# Interface edits in a minibinder against a plant J domain

The surface covered by the binder is a largely helical face of a J domain-containing protein from flowering plants (Mesangiospermae). It combines lysine and arginine side chains with exposed methionine and aromatic residues, and extends to the histidine-proline-aspartate motif and a cysteine-rich tail. All structures here are computed, and every statement about binding comes from a prediction for the interface, not a measurement.

Target sequence: MGADYYKVLGVDRGAGDDDLKKAYRKLAMRWHPDKNSTNKKEAETKFKEISVAYEVARPSLSLCICCQD

Starting binder, 94 residues: SNYIRDAARELFNEMKENGYSDEEIRKYAEKARDEFRRQVKSGKPVHMPIESEAGLIVHMAAMLLFPDDSKDSPEERRKKIFEFLDHLIDLANQ

Modelled complex:
């Protein structure tokens, strides 16, 4: 059931938090829509895929910038 | 040393390694600072999707600045993000 989110991020299943963050940053930059103008639809699909994988692997990160008083 | 400046330098270097020019980094960081300031001033929850130019930078800053067990208050987080963005812009202008 479901995707192998560690495989999507290109890291071992035992990867620590820092490794997950670094892998996500690298992939997000590589597949960011603004940097993939010749393959924009594929890049958008990939970008969403890696973002979903990271959010599932690290659900607490999505709260970081949405914090409010 | 200032760990926020070190974190900004790390992102700057990572963006350069991933093919971002100084001009692109400056543009993204300035857009991020402007939009973040606007949303903070509105009093509504900050919503900056990572697929946007501005959202990319703010999400990356948060990942580098805040460990998962961070005790920073929301106001402290906002202050550190602004400081990070200022450092990133300074790096991109040099």
């Amino acid at each position: 059931m479901g995707a192998d989110y560690y495989k999507v991020l290109g890291v071992d299943r035992g990867a620590g938090d820092d490794d997950l963050k670094k892998a996500y940053r690298k992939l997000a930059m590589r597949w960011h829509p603004d940097k993939n103008s010749t393959n924009k639809k594929e890049a958008e699909t990939k970008f969403k895929e890696i973002s979903v994988a990271y959010e599932v692997a690290r659900p607490s990160l999505s709260l970081c910038i949405c914090c409010q008083d | 040393s200032n760990y926020i400046r070190d974190a900004a330098r790390e992102l700057f270097n990572e963006m350069k390694e991933n093919g971002y020019s100084d001009e692109e980094i400056r543009k993204y960081a300035e857009k991020a600072r402007d939009e973040f300031r606007r949303q903070v001033k509105s009093g509504k929850p900050v919503h900056m999707p990572i697929e946007s130019e501005a959202g990319l930078i703010v999400h990356m800053a948060a990942m580098l600045l805040f460990p998962d067990d961070s005790k920073d208050s929301p106001e402290e987080r906002r202050k550190k993000i602004f400081e990070f963005l200022d450092h990133l812009i300074d790096l991109a202008n040099q």

Each mutant is made from, and compared with, the running best, which is initially the starting binder. Edits are always in the binder, and target residues are identified as such.

## E14Y+H59V

E14, in binder helix 1, forms a salt bridge with target R25, while H59 in helix 3 rests against target I65. Predicted binding is much weaker with the two replaced, and the mutant cannot be placed reliably on the target. Tyrosine lacks the charge that complements the arginine, a plausible cost, although the smaller valine may also contribute.

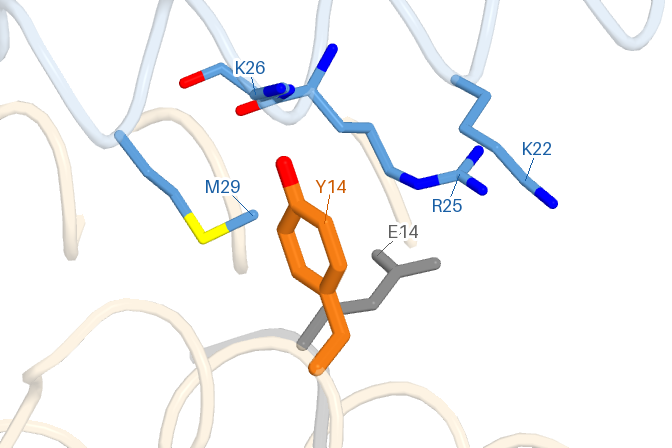
E14Y is overlaid on the earlier pose near target K22, R25, K26 and M29, with the old side chain gray, the new one orange and target residues blue. The close-ups each come from a single predicted structure, whose polar contacts are dashed; the text goes by what most predictions agree on, which may be fewer bonds.

## N18D+L64E

N18 in helix 1 touches target M29, and L64 in helix 3 lies along target R25. Making both acidic is predicted to weaken binding. D18 gains a salt bridge to target K26 and E64 gains one to target R25, but binder M63 loses contact with that arginine, and the hydrogen bond from binder Y28 to target D34 disappears. The new ion pairs may not repay the cost of lost packing and partly buried charge.

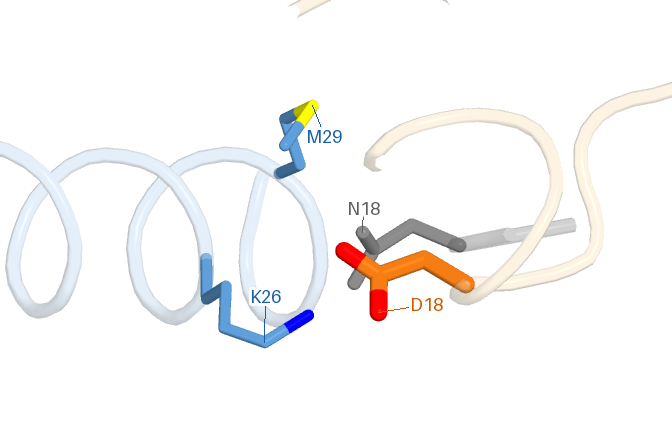
N18D is shown beside target K26 and M29.

## M63Y+R78N

M63 in helix 3 sits among target K21, Y24, R25 and Y54, and R78 in helix 4 pairs with target D69. The combination is computed to be highly unfavorable, and no dependable binding geometry emerges. A rigid ring may fit poorly where flexible methionine nestles, and asparagine cannot keep the salt bridge.

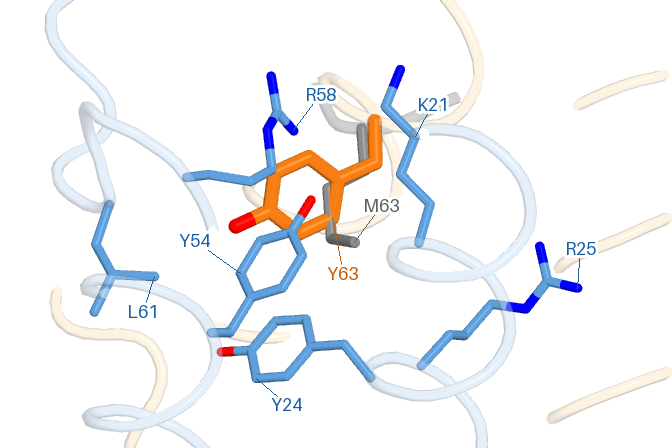
M63Y is shown with target K21, Y24, R25, Y54, R58 and L61.

## E14K+D68E

E14 pairs with target R25, while the loop residue D68 bridges target K21 and R58, close to the like charge of target D17. The predicted effect is strongly negative, leaving the binder's position uncertain. Lysine at 14 would turn attraction to the arginine into repulsion, and the longer acid at 68 may misalign its salt bridges.

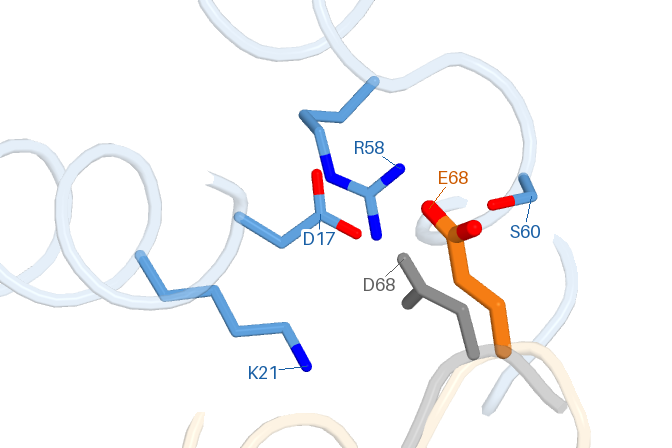
D68E is overlaid on the earlier pose near target D17, K21, R58 and S60.

## E24F+P45S

E24 in helix 2 forms a salt bridge with target K35, and P45, in a loop, contacts target Q68. This pair is predicted to be harmful. F24 lies against the lysine but cannot complement its charge, and S45 only grazes target C66 and Q68. Binder M63 also loses contact with target K21, so the cost may be spread across the interface.

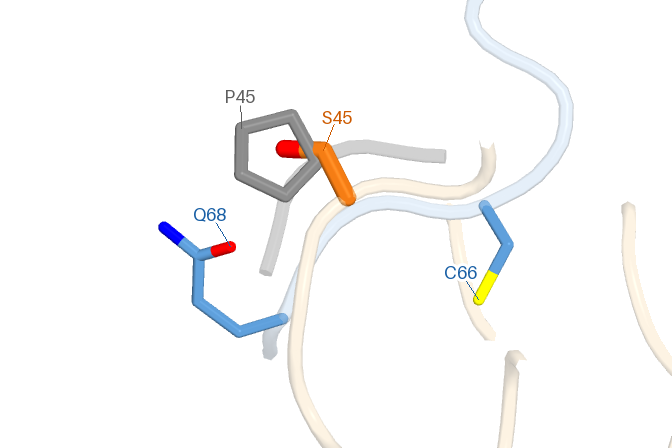
P45S is shown near target C66 and Q68.

## M60R+E75L

M60 in helix 3 leans on target R25, whereas E75 in helix 4 merely brushes target D69. Predicted binding is far weaker, with no trustworthy model of the complex. Placing one arginine against another is the likelier problem, given how little contact E75 makes, but the edits are not separated.

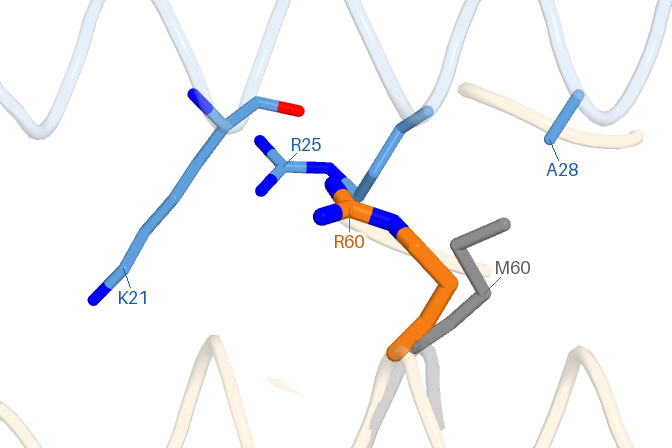
M60R is overlaid on the earlier pose near target K21, R25 and A28.

## Y20A+P45L

Y20, in the loop after helix 1, contacts target M29 and K35, and P45 meets target Q68. Together the edits are computed to be unfavorable, and the pose becomes uncertain. Alanine probably leaves a gap where the ring covers the methionine and lysine, while losing proline may loosen the other loop.

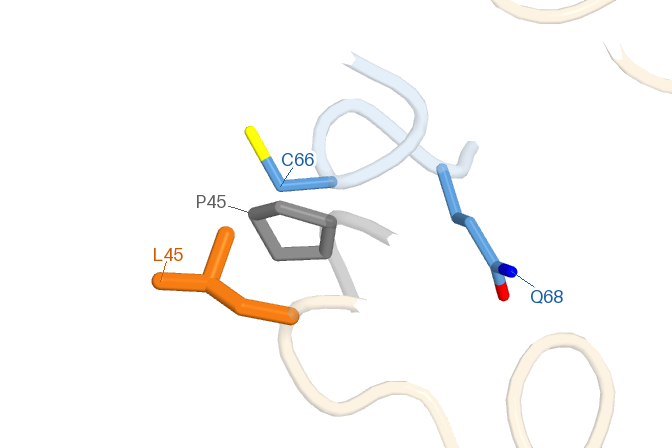
P45L is shown near target C66 and Q68.

## Y20H+E53R

Y20 lies against target M29 and K35, and E53 in helix 3 touches target D34 despite their shared negative charge. These edits are predicted to weaken binding greatly, and the model settles on no clear arrangement. Arginine could in principle pair with the aspartate, but it may be too bulky or too close to target K35. Histidine also offers a smaller, more polar ring than tyrosine.

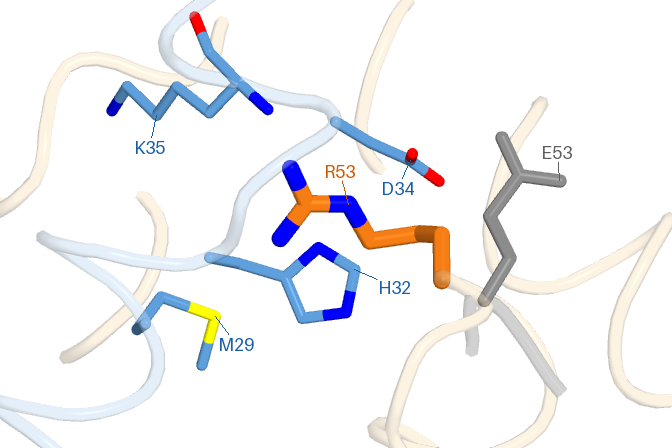
E53R is shown with target M29, H32, D34 and K35.

## E51V+M60R

The loop residue E51 contacts target F47 and makes a backbone hydrogen bond with target H32, while M60 rests on target R25. The predicted effect is again strongly negative, without a reliable pose. Both mutants containing M60R fare very poorly, consistent with repulsion from target R25, though branched valine could also distort the loop.

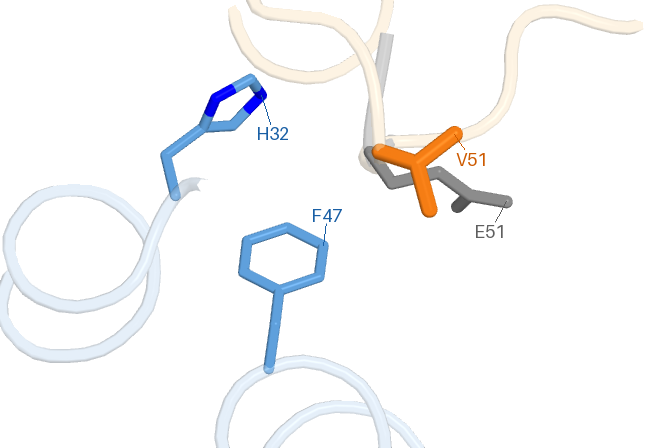
E51V is overlaid on the earlier pose beside target H32 and F47.

## E14D+L64H

Both E14 and L64 engage target R25, one through charge and the other through nonpolar contact. Replacing them is predicted to be very harmful, and the docking is unresolved. Aspartate keeps the charge but may lack the reach, while histidine, like glutamate earlier, puts a polar group where leucine covers the arginine.

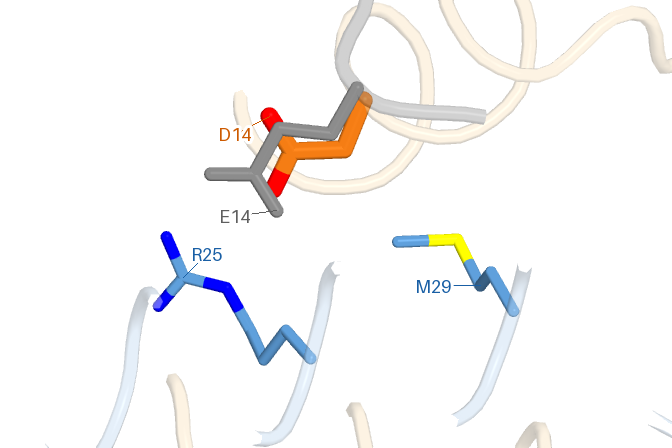
E14D is shown near target R25 and M29.

## G19R+P45Q

G19, in the loop after helix 1, forms a backbone hydrogen bond to target K35, and P45 touches target Q68. The edits are predicted to be harmless, leaving the design about level with the running best, which is retained. R19 preserves the hydrogen bond and Q45 preserves the contact, although binder Y28 loses its bond to target D34. A backbone interaction can survive a new side chain, which probably explains the tolerance at 19.

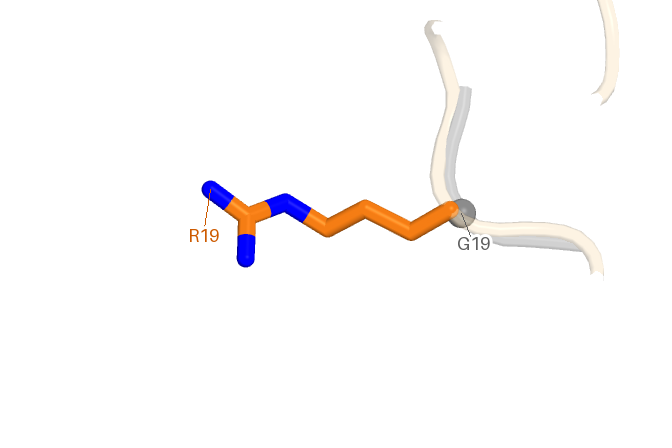
G19R is shown, with no target residue close enough to be drawn.

## Y20F+G55K

Y20 covers target M29 and K35, while G55 in helix 3 has no persistent target contact. Predicted binding is weaker, and the pose shifts. F20 keeps both contacts and adds target H32, and binder K55 forms a salt bridge with target E55. However, binder I50 leaves target F47, and binder E51 loses its hydrogen bond to target H32. Accommodating the lysine may displace this loop, although the missing tyrosine hydroxyl could matter too.

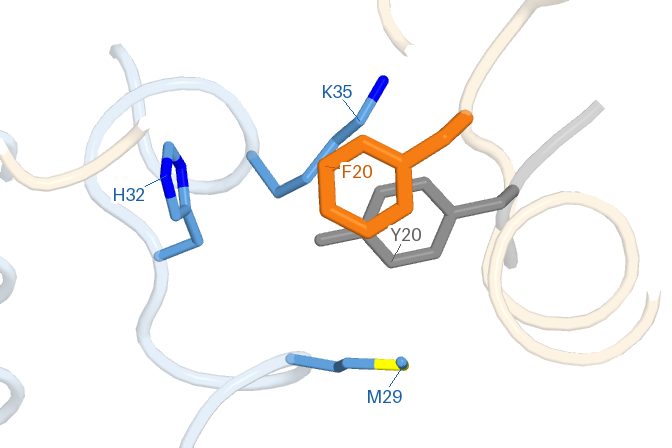
Y20F is shown with target M29, H32 and K35.

## Y20F+S42E

The same edit to Y20, the neighbor of target M29 and K35, now accompanies one at S42, a helix 2 residue with no lasting target contact. This mutant is also computed to be unfavorable, and its placement is unreliable. Two losses sharing Y20F suggest a role for the hydroxyl, which in some other models hydrogen-bonds to the backbone of target M29.

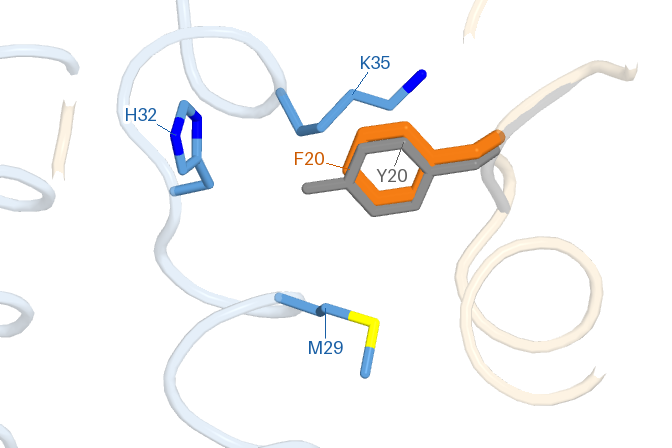
Y20F is shown near target M29, H32 and K35.

## Y20N+L64E

Y20 contacts target M29 and K35, and L64 flanks target R25. Making both more polar is predicted to weaken binding, and no well-defined complex results. Asparagine can form hydrogen bonds but lacks the reach and surface of tyrosine, and glutamate again removes nonpolar cover from the arginine, so either could be responsible.

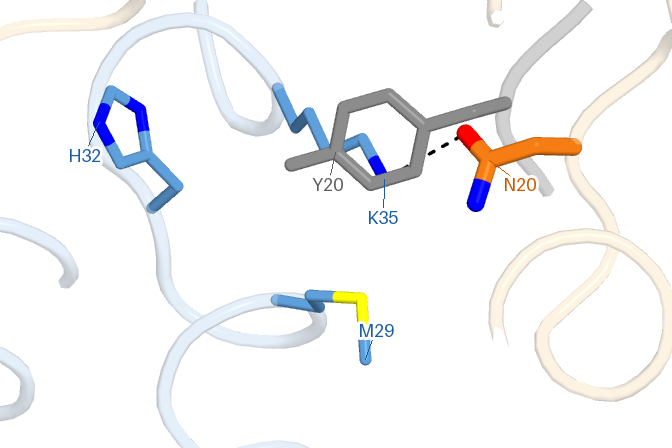
Y20N is shown near target M29, H32 and K35.

## L56S+D68E

L56 in helix 3 rests against target H32, and D68 pairs with target K21 and R58. The predicted effect is negative, with the binding mode left in doubt. Serine likely gives up the packing against the histidine. D68E appears in a second losing mutant, hinting that the length of this acid matters.

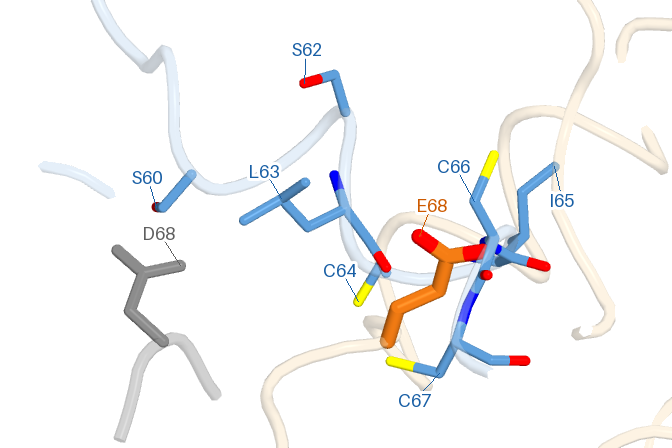
D68E is overlaid on the earlier pose, with target S60 and S62 through C67 drawn.

## R77K+F82L

Both residues lie in helix 4, where R77 touches target C67 and F82 has no sustained target contact. The pair is predicted to strengthen binding and becomes the running best. K77 now lies against target I65, while L82 stays out of the interface. Elsewhere, binder V46 gains target C66, binder E53 gains target H32 and binder L56 gains target A28, although binder G19 and Y28 lose their hydrogen bonds and I50 leaves target Y24. A small repacking of the binder may be responsible, but neither edit can be credited alone.

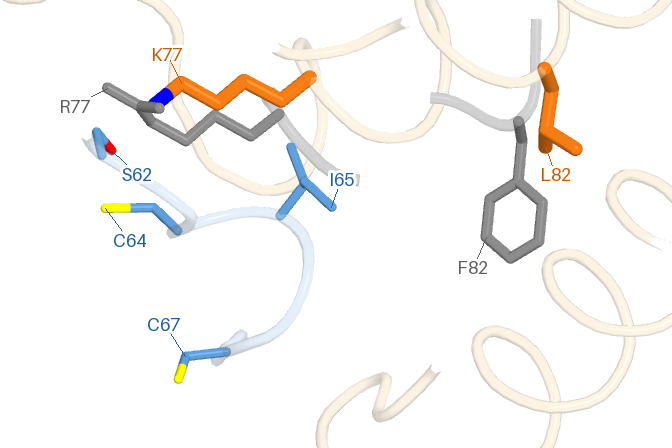
R77K and F82L are shown with target S62, C64, I65 and C67.

## P74H+R78Q

In the new running best, P74 in helix 4 contacts target Q68, and R78 pairs with target D69. Predicted binding is essentially unchanged, so neither edit is carried forward. H74 hydrogen-bonds to the backbone of target C66, Q78 no longer engages the target, and binder V46 loses target C66. Either the changes offset each other or these tail contacts count for little.

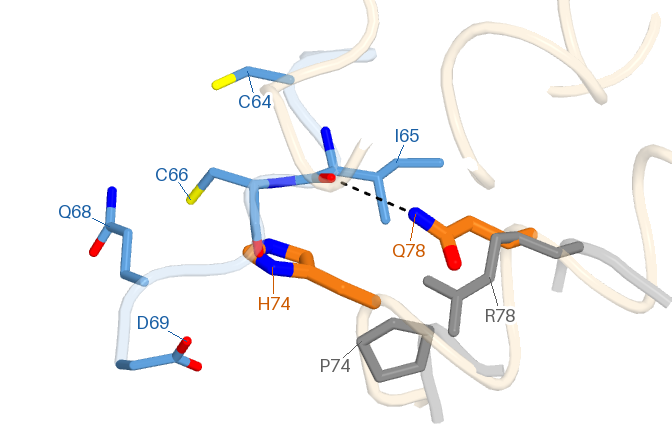
P74H and R78Q are shown with target C64, I65, C66, Q68 and D69.

## V58A+K77R

V58 in helix 3 only skims target I65, and K77 lies against that same residue. Trimming the valine and restoring arginine is computed to be neutral, and the running best stands. A58 keeps a marginal contact and R77 has no stable one, but binder F36 and H59 now meet the isoleucine. Lysine at 77 therefore seems dispensable, perhaps because other side chains can cover target I65.

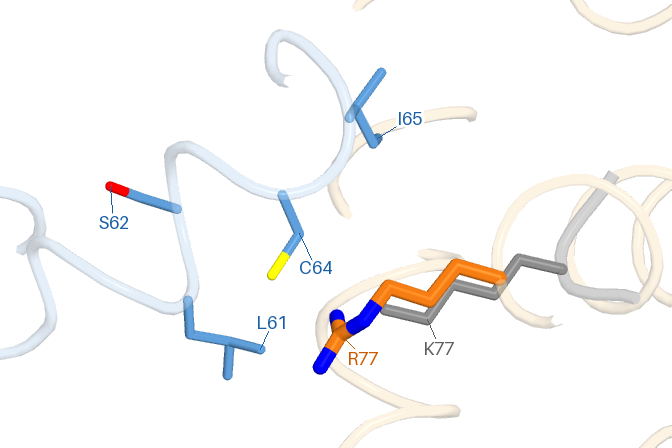
K77R is shown with target L61, S62, C64 and I65.

## E53M+H87D

E53 contacts target H32 and D34, placing acid beside acid, while H87 in helix 4 makes no regular target contact. These edits are predicted to be helpful, and both are kept. M53 retains both contacts and makes a backbone hydrogen bond with target D34, whereas D87 remains off the interface. Binder L11 gains target M29 and binder Y20 hydrogen-bonds to that methionine's backbone, although binder E51 loses its bond to target H32. Removing the repulsion with an uncharged, flexible side chain is a plausible cause, but an indirect contribution from H87D cannot be excluded.

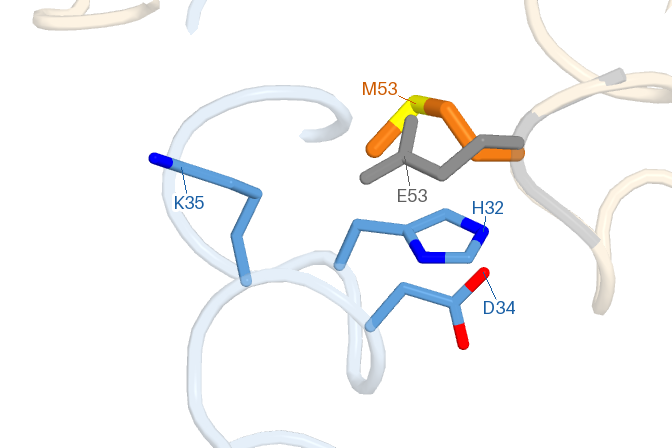
E53M is shown with target H32, D34 and K35.

## The final design and what the predictions favor

The best design overall carries E53M+R77K+F82L+H87D. Its predicted binding is much stronger than that of the starting binder, and its interface is modelled with confidence.

Final sequence: SNYIRDAARELFNEMKENGYSDEEIRKYAEKARDEFRRQVKSGKPVHMPIESMAGLIVHMAAMLLFPDDSKDSPEEKRKKILEFLDDLIDLANQ

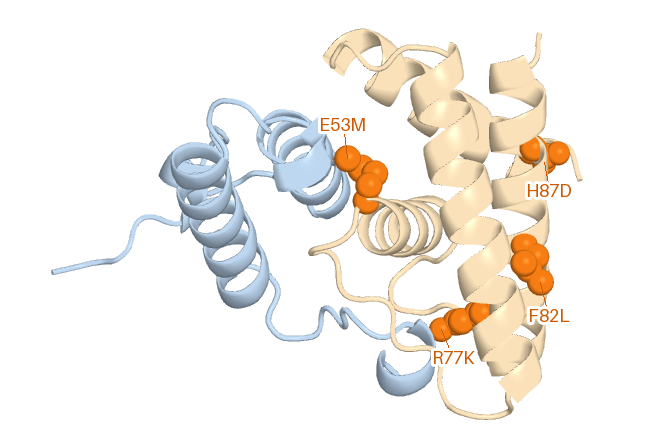
The final complex is shown with the target pale blue, the binder pale orange and side chains that differ from the start as orange spheres.

The predictions favor surrounding target R25 with two kinds of binder side chain: glutamates at 10 and 14 for its charge, and nonpolar M60, M63 and L64 along its length. Binder M63 also reaches target K21, Y24 and Y54. Target M29 is covered by binder L11, M15, N18, Y20, L56 and M60, and every mutant replacing Y20 is predicted to bind more weakly. On the flanks, acids suit the remaining basic partners, with binder E24 at target K35 and binder D68 at target K21 and R58.

Around target H32, D34 and F47, the favored binder residues are uncharged and hydrophobic, namely I50, M53 and L56. Contacts with the target's tail appear more adaptable, since binder positions 45, 58, 74, 77 and 78 each accept some substitution.

Because the edits come in pairs, the cautions are inferences. The predictions argue against positive charge facing target R25, polar replacements for binder L56 or L64, a rigid ring at binder position 63, and changes in the length of the acids at 14 and 68. They also suggest that a new salt bridge is a poor trade when it disturbs existing packing.